# Designing an antibody Fv against RecX

The target is the bacterial regulatory protein RecX: MSFWQKLFANEQQNEHKNQIACVENDCACKSNEQLLEALAKATDEDTIIGIKKVLASRGYSRKELNELQHLPLQ

The starting Fv, with its heavy and light chains each numbered sequentially: VH: QVQLVQSGAEVKKPGSSVKVSCKASGGSISRDSFSWVRQAPGQGLEWMGGIYLLIDTTNYAQKFQGRVTITADESTSTAYMELSSLRSEDTAVYYCARARRVSPSKLKNVWGQGTTVTVSS VL: QSVLTQPPSVSEAPRQRVTISCSGSSSNNGANLVNWYQQLPGKAPKLLIYYDDNRPSGVSDRFSGSKSGTSASLAISGLQSEDEADYYCAAIDLLTLITVFGGGTQLTVL

Backbone model:
């Protein structure tokens, strides 16, 4: 991997980290109910990770959050 | 194509039980949910309960708690609903519905053809 | 027990747009998602909209859903005679996994 290819890879990782942090900030003032609904509907990976981080900080387990994300509701 | 085929129509006497089957095609049901919904003649849809196989959880509407049992057999890809202590007001078409989350953005949902249960003396 | 209220019937002319409301009469205890189902006469229900505003593959983009607060809406544009059916909202509680159906709305295309 060239120096320039490595530099591009680092920029993309930083962009993901920045996006996740923005999602966390947007979620910080939302209720648990709002975040649970958003998680069930989310399709974007950075959005999913950000929501999960906020809910985990509020006491939700990793297992609960993964189940909600994949559960087929009808 | 995924399909659900329900067992045939039944005529029952008050006080008896009925067990309706719902056979799924198209592979394993281990990540699916199944719901049971009934519709009395000329009435709306009424949710009875569901089974969420991904998390091995079964939930029932309060109205049917104690009279309804919902199960599934993964080896035959078949869901079941059993309703006991039948009354004339249980006369309805009983539907099963299957849902699968194929991807984060896609939900597949199919309904069986319905099973008519008639409760009369 | 949660109650979802829908108008019993709505009617509108062909090629026009109609909306069908779905509202809770008492507060649910939190997170809910709303699905919409179409039931043609004599047929099983069919999923039109899931999780408030998502369209399954094979459902026309004439159908759309929205949710704001405790109220949800199904919109149908470009009305056609084959849209005459009963329409049901259903709310799925994310914590209890209990589902409640609305009473249904009969759509007539005049």
């Amino acid at each position: 991997m060239s120096f320039w290819q490595k530099l591009f890879a680092n920029e993309q990782q930083n962009e993901h980290k920045n996006q996740i942090a923005c999602v966390e900030n947007d979620c910080a003032c939302k209720s648990n109910e709002q975040l649970l609904e958003a998680l069930a509907k989310a399709t974007d990976e950075d959005t999913i990770i950000g929501i999960k981080k906020v809910l985990a900080s509020r006491g939700y387990s990793r297992k609960e959050l993964n189940e909600l994300q994949h559960l087929p509701l009808q | 194509q995924v399909q659900l085929v329900q067992s045939g129509a039944e005529v029952k006497k008050p006080g008896s039980s009925v067990k309706v089957s719902c056979k799924a095609s198209g592979g394993s049901i281990s990540r699916d949910s199944f719901s049971w919904v009934r519709q009395a003649p000329g009435q709306g849809l009424e949710w009875m309960g569901g089974i969420y196989l991904l998390i091995d959880t079964t939930n029932y509407a309060q109205k049917f708690q104690g009279r309804v049992t919902i199960t599934a057999d993964e080896s035959t890809s078949t869901a079941y609903m059993e309703l006991s202590s039948l009354r004339s007001e249980d006369t309805a078409v009983y539907y099963c519905a299957r849902a699968r989350r194929v991807s984060p953005s896609k939900l597949k949902n199919v309904w069986g053809q319905g099973t008519t249960v008639t409760v009369s003396s | 027990q949660s109650v979802l209220t829908q108008p019993p019937s709505v009617s509108e002319a062909p090629r026009q747009r109609v909306t069908i409301s779905c509202s809770g009469s008492s507060s649910n205890n939190g997170a809910n998602l709303v699905n919409w189902y179409q039931q043609l006469p004599g047929k099983a229900p069919k999923l039109l909209i899931y999780y408030d505003d998502n369209r399954p593959s094979g459902v026309s983009d004439r159908f759309s859903g929205s949710k704001s607060g405790t109220s949800a809406s199904l919109a149908i544009s470009g009305l056609q005679s084959e849209d005459e059916a009963d329409y049901y909202c259903a709310a799925i509680d994310l914590l209890t996994l209990i589902t409640v159906f609305g009473g249904g709305t009969q759509l007539t295309v005049l």

Every structure, gain, loss and neutral result described here is estimated by computation rather than measured.

## Contacts along the target's helices

The first variant combines heavy I55M with light I92G. In the parent, the best design so far, heavy I55 rests against target E67 and L71, and light I92 against target L73 and Q74. The variant scores far below the parent and yields no reliable bound structure. Glycine removes a hydrophobic side chain and methionine reshapes another, so either could be responsible.

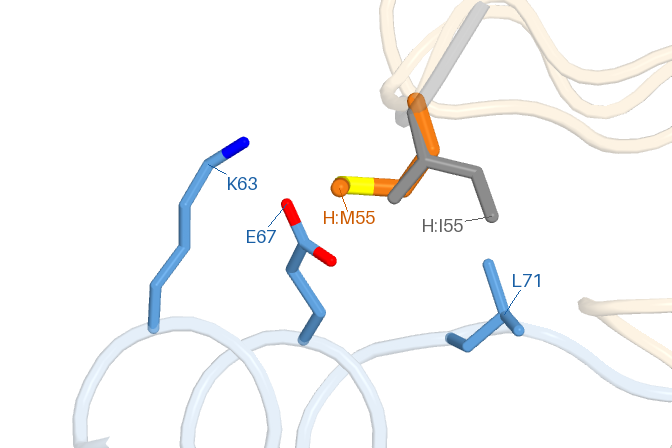
Heavy I55M laid onto the parent's pose near target K63, E67 and L71, with the old side chain gray, the new one orange and the target blue. Here and below, any dashes link polar atoms that lie close in one sampled model; only those that persist from model to model count as bonds in the text.

Heavy R31K and light T96S are conservative mutations at the margin: heavy R31 grazes target H70 and P72, while light T96 makes no lasting contact. The pair outperforms the parent in silico and is carried forward. The lysine brushes only P72, and the serine stays clear of the target. Elsewhere, heavy S33 trades a hydrogen bond to target Q74 for packing on P72, and light Y51 settles against target K41. These indirect shifts do not clearly explain the gain.

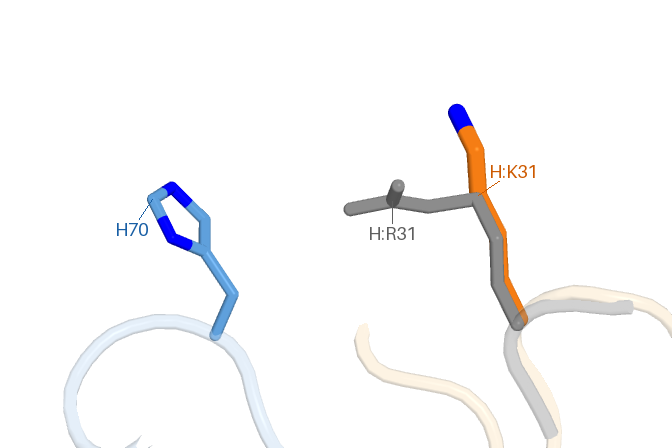
Heavy R31K beside target H70.

Heavy I55T comes with light L94Y. The isoleucine lies on target E67 and L71, and the leucine nestles among target L36, E37, A40 and L68. The result is a large predicted loss, with no dependable pose. Threonine is smaller and more polar than isoleucine, and tyrosine may crowd the leucine's site, but their effects cannot be separated.

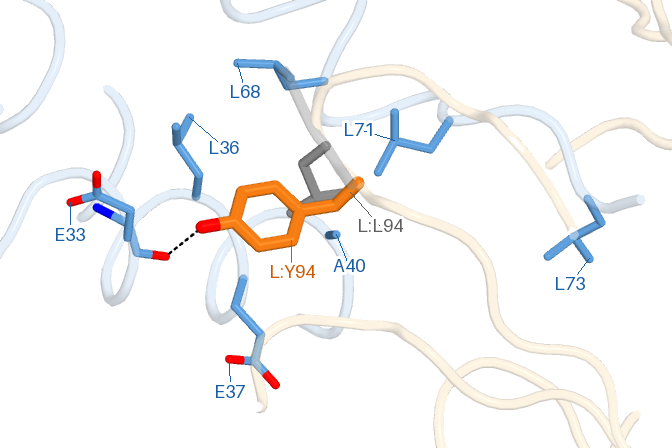
Light L94Y among target E33, L36, E37, A40, L68, L71 and L73.

The next variant pairs heavy R98E with light L33P. Heavy R98 only skims target Q74, whereas light L33 leans on target K41. Together they are predicted to impair binding severely, and the complex cannot be modelled with confidence. A charge reversal at the base of CDR-H3 or a backbone-restricting proline in CDR-L1 could each distort a binding loop.

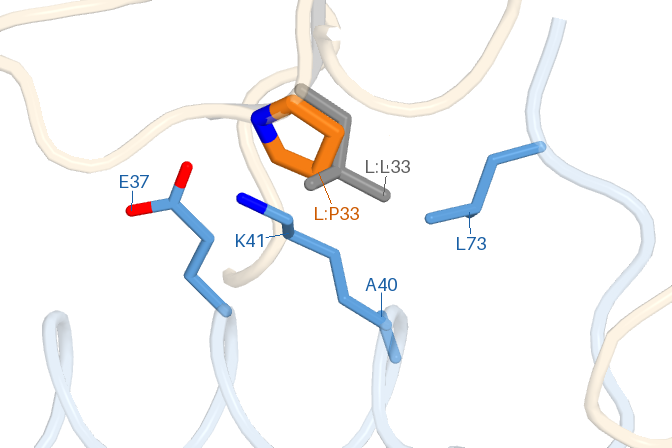
Light L33P near target E37, A40, K41 and L73.

## The CDR-H1 and CDR-H2 loops

Heavy T58I alters a CDR-H2 residue with no persistent target contact. It scores level with the parent and is not kept. The isoleucine also fails to reach RecX, so its added hydrophobic surface presumably has nothing to bury.

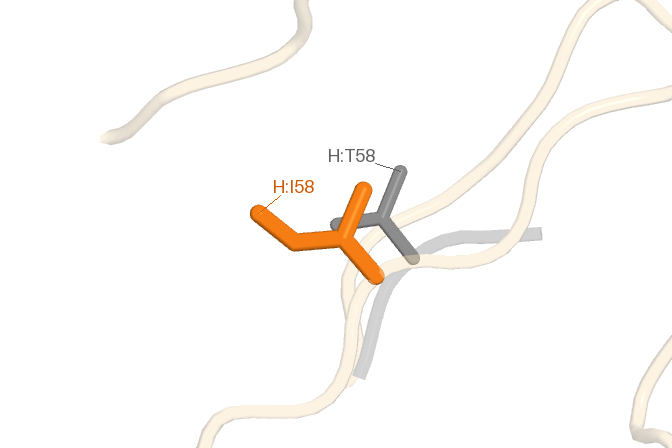
Heavy T58I, with no target residue close enough to be drawn.

Heavy S33G is combined with light G30F. Heavy S33 packs against target P72 and hydrogen-bonds to its backbone, while its own backbone bonds to target Q74; light G30 sits at the fringe of target E33 and E37. This variant underperforms in silico. The new glycine merely brushes P72 and Q74, and the phenylalanine finds no stable partner. Light N32, D53 and L94 also lose contacts with target E37, K41 and L68, respectively, suggesting that the interface loosens on both chains.

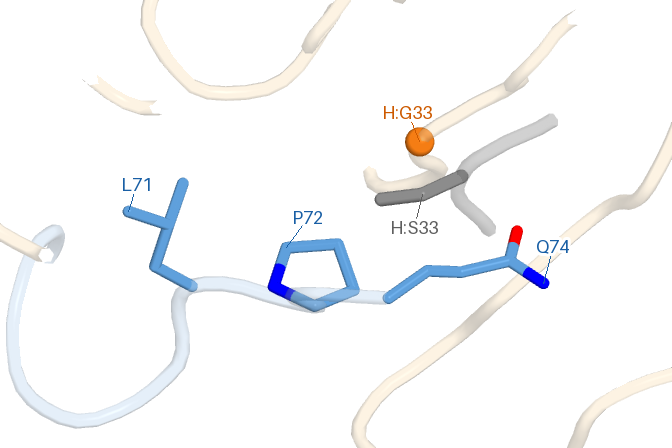
Heavy S33G beside target L71, P72 and Q74.

Heavy I55V, made alone, trims one carbon from the side chain lying on target E67 and L71. A large predicted loss follows, and no trustworthy pose emerges. Since the methionine and threonine variants also fared badly, this site probably needs isoleucine's particular length and branching as well as its hydrophobicity.

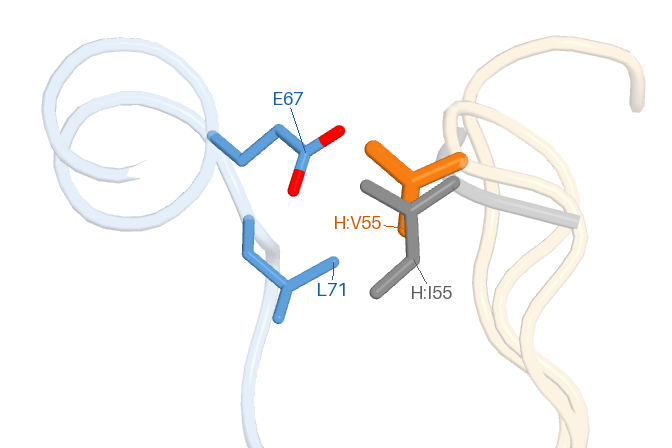
Heavy I55V laid onto the parent's pose beside target E67 and L71.

Next come heavy L54N and light G30L. Heavy L54 covers target H70 and L71, and light G30 lies just within reach of target E33 and E37. The variant scores below the parent. Asparagine makes only glancing contacts with E67, H70, L71 and P72, and the new leucine hardly reaches E37. Although heavy S33, heavy Y52 and light L94 gain contacts, light Y51 leaves target K41. Lost nonpolar packing at heavy 54 is a plausible cause, but both variants that replace light G30 lose ground, so that glycine may matter too.

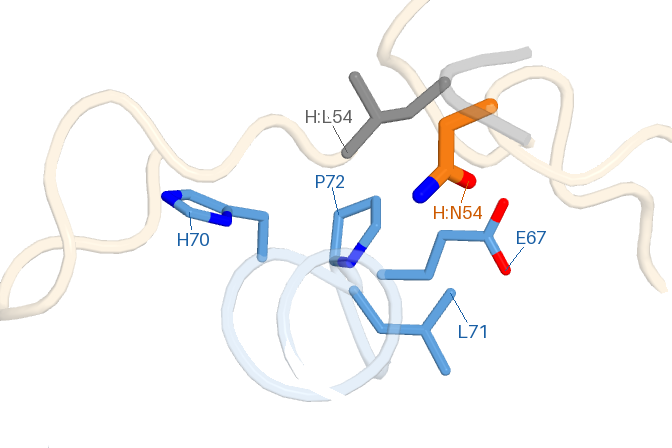
Heavy L54N near target E67, H70, L71 and P72.

## Around the target's C-terminal tail

Light Y51W changes a CDR-L2 tyrosine that packs against target K41 and L73 and hydrogen-bonds to the backbones of L71 and L73. It is predicted to improve binding and becomes the parent. Tryptophan keeps both packing contacts and the L73 bond, gives up the L71 bond, and bonds to K41 through its own backbone. Heavy R101 now bonds to the L71 backbone, heavy S33 regains its Q74 bond and heavy Y52 reaches P72, though heavy S33, S35 and L54 each lose some packing. The broader ring probably suits the nonpolar surface formed by L73 and the stem of K41, while still offering a hydrogen-bond donor.

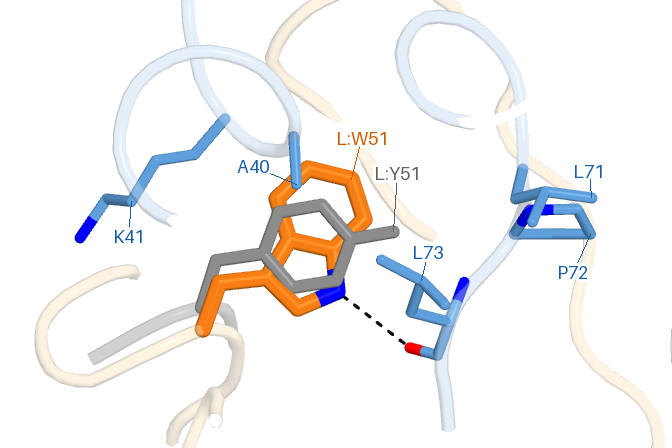
Light Y51W with target A40, K41 and L71 through L73.

Heavy S35P, heavy R98K and light L95Q are tested together. The heavy residues lightly contact target Q74, and light L95 skims target L36. The combination underperforms in silico by a wide margin. Proline now packs on Q74, glutamine packs on L36 and lysine remains peripheral, but heavy A97 and light T99 lose their hydrogen bonds to Q74. Closer packing apparently cannot compensate for disturbing the polar network around the target's terminal residue.

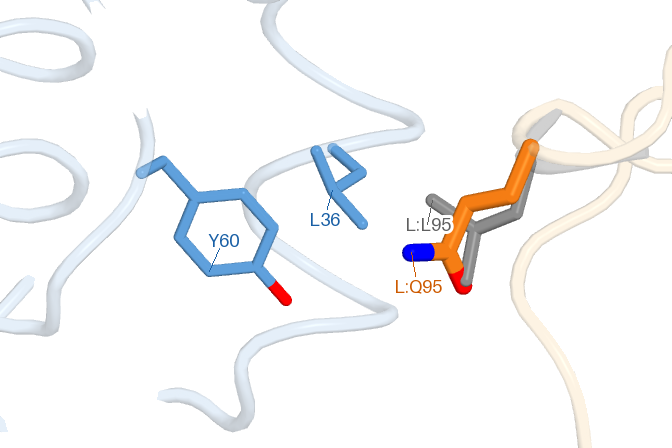
Light L95Q near target L36 and Y60.

Another variant carries heavy S33F, F34W and R101Q. In the parent, heavy S33 hydrogen-bonds to target P72 and Q74, and heavy F34 grazes Q74. Heavy R101 bonds to the backbones of target A40, Q69 and L71 while lying against H70 and P72. The variant scores far below the parent, and its placement on RecX is uncertain. Phenylalanine has no hydroxyl, tryptophan adds bulk, and glutamine lacks arginine's reach and charge; any of these could contribute.

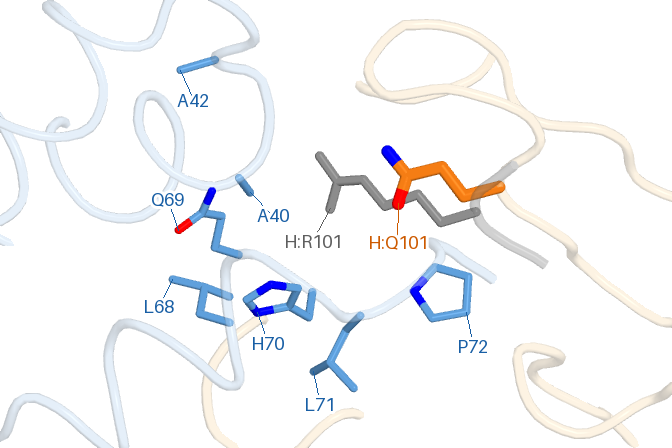
Heavy R101Q near target A40, A42 and L68 through P72.

Heavy R98G with heavy R101W replaces two arginines, one at the edge of target Q74 and the other bonded to target A40, Q69 and L71. The predicted loss is large. Glycine stays marginal, while tryptophan keeps the P72 packing and swaps the arginine's backbone bonds for one to H70. Heavy Y52 also loses its hold on L71 and P72, and heavy S33 loses a Q74 bond, though some packing appears elsewhere. Arginine's spread of donors likely suits this cluster of backbone carbonyls better than an indole does. However, heavy R98 has now changed in three losing variants and may share the blame.

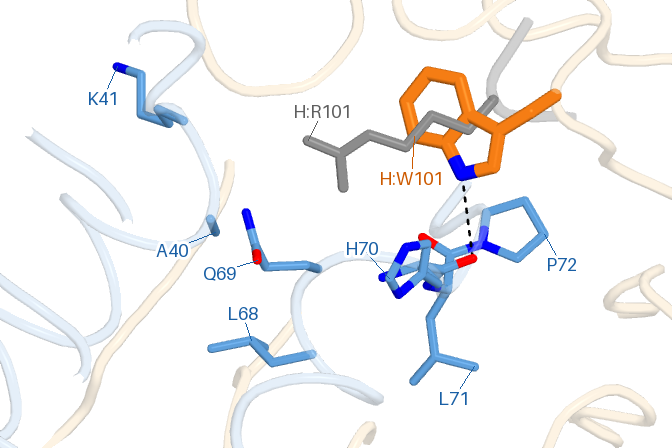
Heavy R101W near target A40, K41 and L68 through P72.

## CDR-H3 and the loops around it

Heavy P104R and S105G are joined by light N32F. Heavy P104 rests on target T43, heavy S105 brushes it, and light N32 hydrogen-bonds through its backbone to target E37. The result is a predicted gain, and all three mutations pass into the parent. Arginine and glycine make only faint contact with T43, phenylalanine preserves the backbone bond, and heavy R101 adds packing on target L71. A more flexible CDR-H3 may seat R101 better, though no single mutation can be credited.

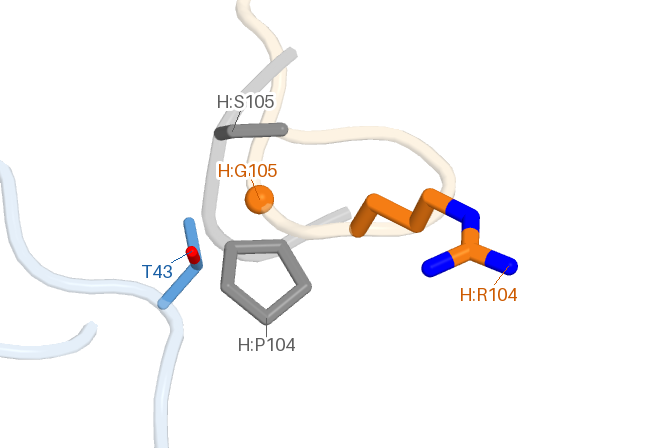
Heavy P104R and S105G beside target T43, with the old binder laid onto the new pose.

Light D53W and L94D change a salt bridge partner of target K41 and the leucine lodged against target L36, E37, L68 and L73. The pair is predicted to impair binding greatly, leaving no convincing model of the complex. Tryptophan cannot form the salt bridge, and aspartate would put a negative charge among leucines and beside E37. Both are plausible penalties.

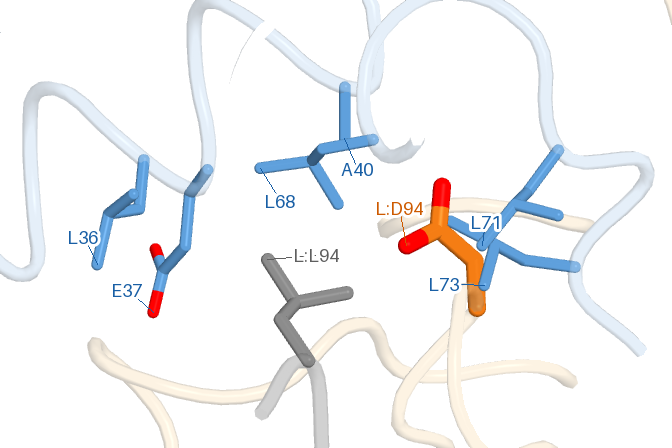
Light L94D laid onto the parent's pose among target L36, E37, A40, L68, L71 and L73.

Heavy G105N restores a side chain at a position that just reaches target T43. The predicted effect is neutral, and glycine stays. Asparagine does pack on T43, but this peripheral contact appears to be worth little. Glycine's flexibility also seems dispensable here.

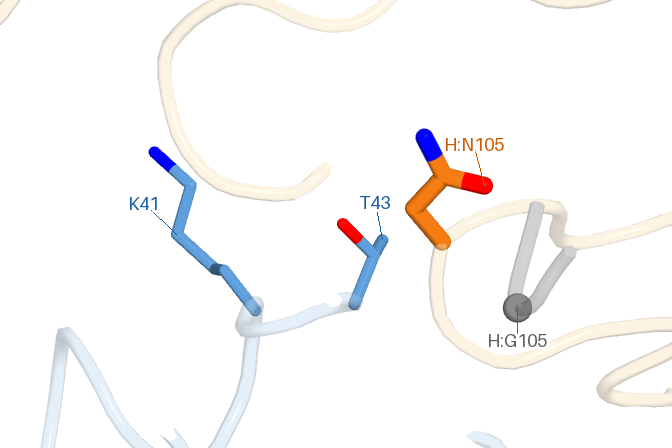
Heavy G105N near target K41 and T43.

Heavy Y52I and A99Y remove one aromatic ring and add another. Heavy Y52 spans target L71, P72 and L73, and heavy A99 sits against target Q74. The variant scores below the parent. Isoleucine only grazes L71 and P72, while the new tyrosine keeps contact with Q74. Heavy W47 and R104 gain hydrogen bonds to target Q74 and T43, respectively, but heavy S33 and A97 lose theirs to Q74. Thinner packing and a crowded Q74 site may both contribute.

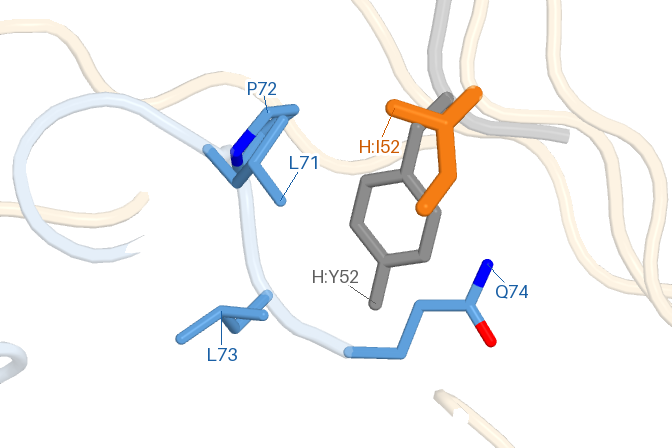
Heavy Y52I beside target L71 through Q74.

Heavy D32V is paired with light D52E. Heavy D32 skims target P72, while light D52 forms a salt bridge with target K41 close to the like charge of target E37. The variant scores about the same as the parent and is not adopted. Valine remains peripheral, and glutamate keeps the salt bridge without the close approach to E37. Any relief of repulsion appears small, or is offset by the heavy mutation.

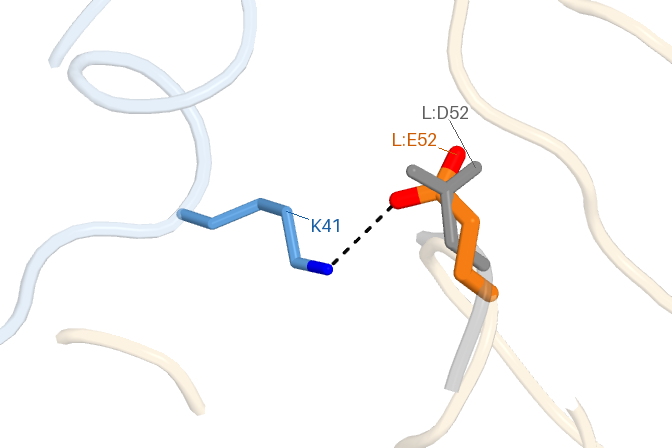
Light D52E beside target K41.

## What RecX wants from a binder

The best design carries heavy R31K, P104R and S105G with light N32F, Y51W and T96S. It scores far above the starting Fv, and its interface is predicted with confidence.

Its sequence is: VH: QVQLVQSGAEVKKPGSSVKVSCKASGGSISKDSFSWVRQAPGQGLEWMGGIYLLIDTTNYAQKFQGRVTITADESTSTAYMELSSLRSEDTAVYYCARARRVSRGKLKNVWGQGTTVTVSS VL: QSVLTQPPSVSEAPRQRVTISCSGSSSNNGAFLVNWYQQLPGKAPKLLIYWDDNRPSGVSDRFSGSKSGTSASLAISGLQSEDEADYYCAAIDLLSLITVFGGGTQLTVL

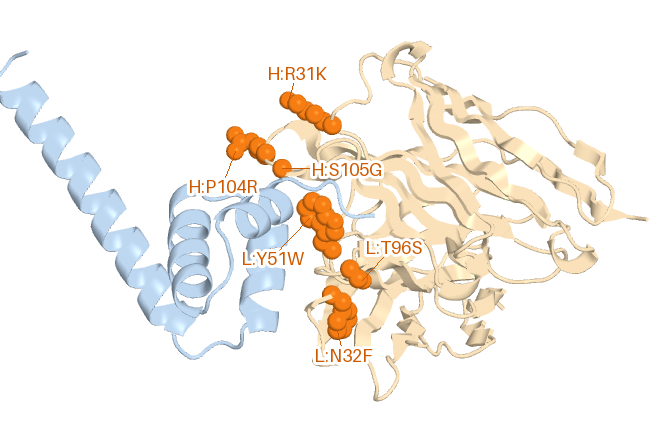
The final complex, with the target pale blue, the binder pale orange and side chains that differ from the start as orange spheres.

The predictions favor a binder that grips the target's tail, L71 through Q74, with both chains. Nonpolar side chains cover it: isoleucine at heavy 55, tyrosine at heavy 52 and tryptophan at light 51, supported by heavy L54 and light I92. Heavy S33, A97 and N109 and light T99 hydrogen-bond to Q74, while the long, donor-rich heavy R101 ties the tail to the backbones of target A40 and Q69. Along the helices, the modelled interface uses leucine at light 94 against target L36 and L68, acidic residues at light 52 and 53 for target K41, and light K67 for target E37.

The predictions argue against shortening heavy I55. Less directly, because these mutations came in combinations, they disfavor replacing heavy R98, heavy R101 or light G30, adding bulk or proline around target Q74, and putting a charge or a large ring at light 94. Extra side-chain surface at peripheral sites such as heavy 58 and 105 brings no predicted benefit.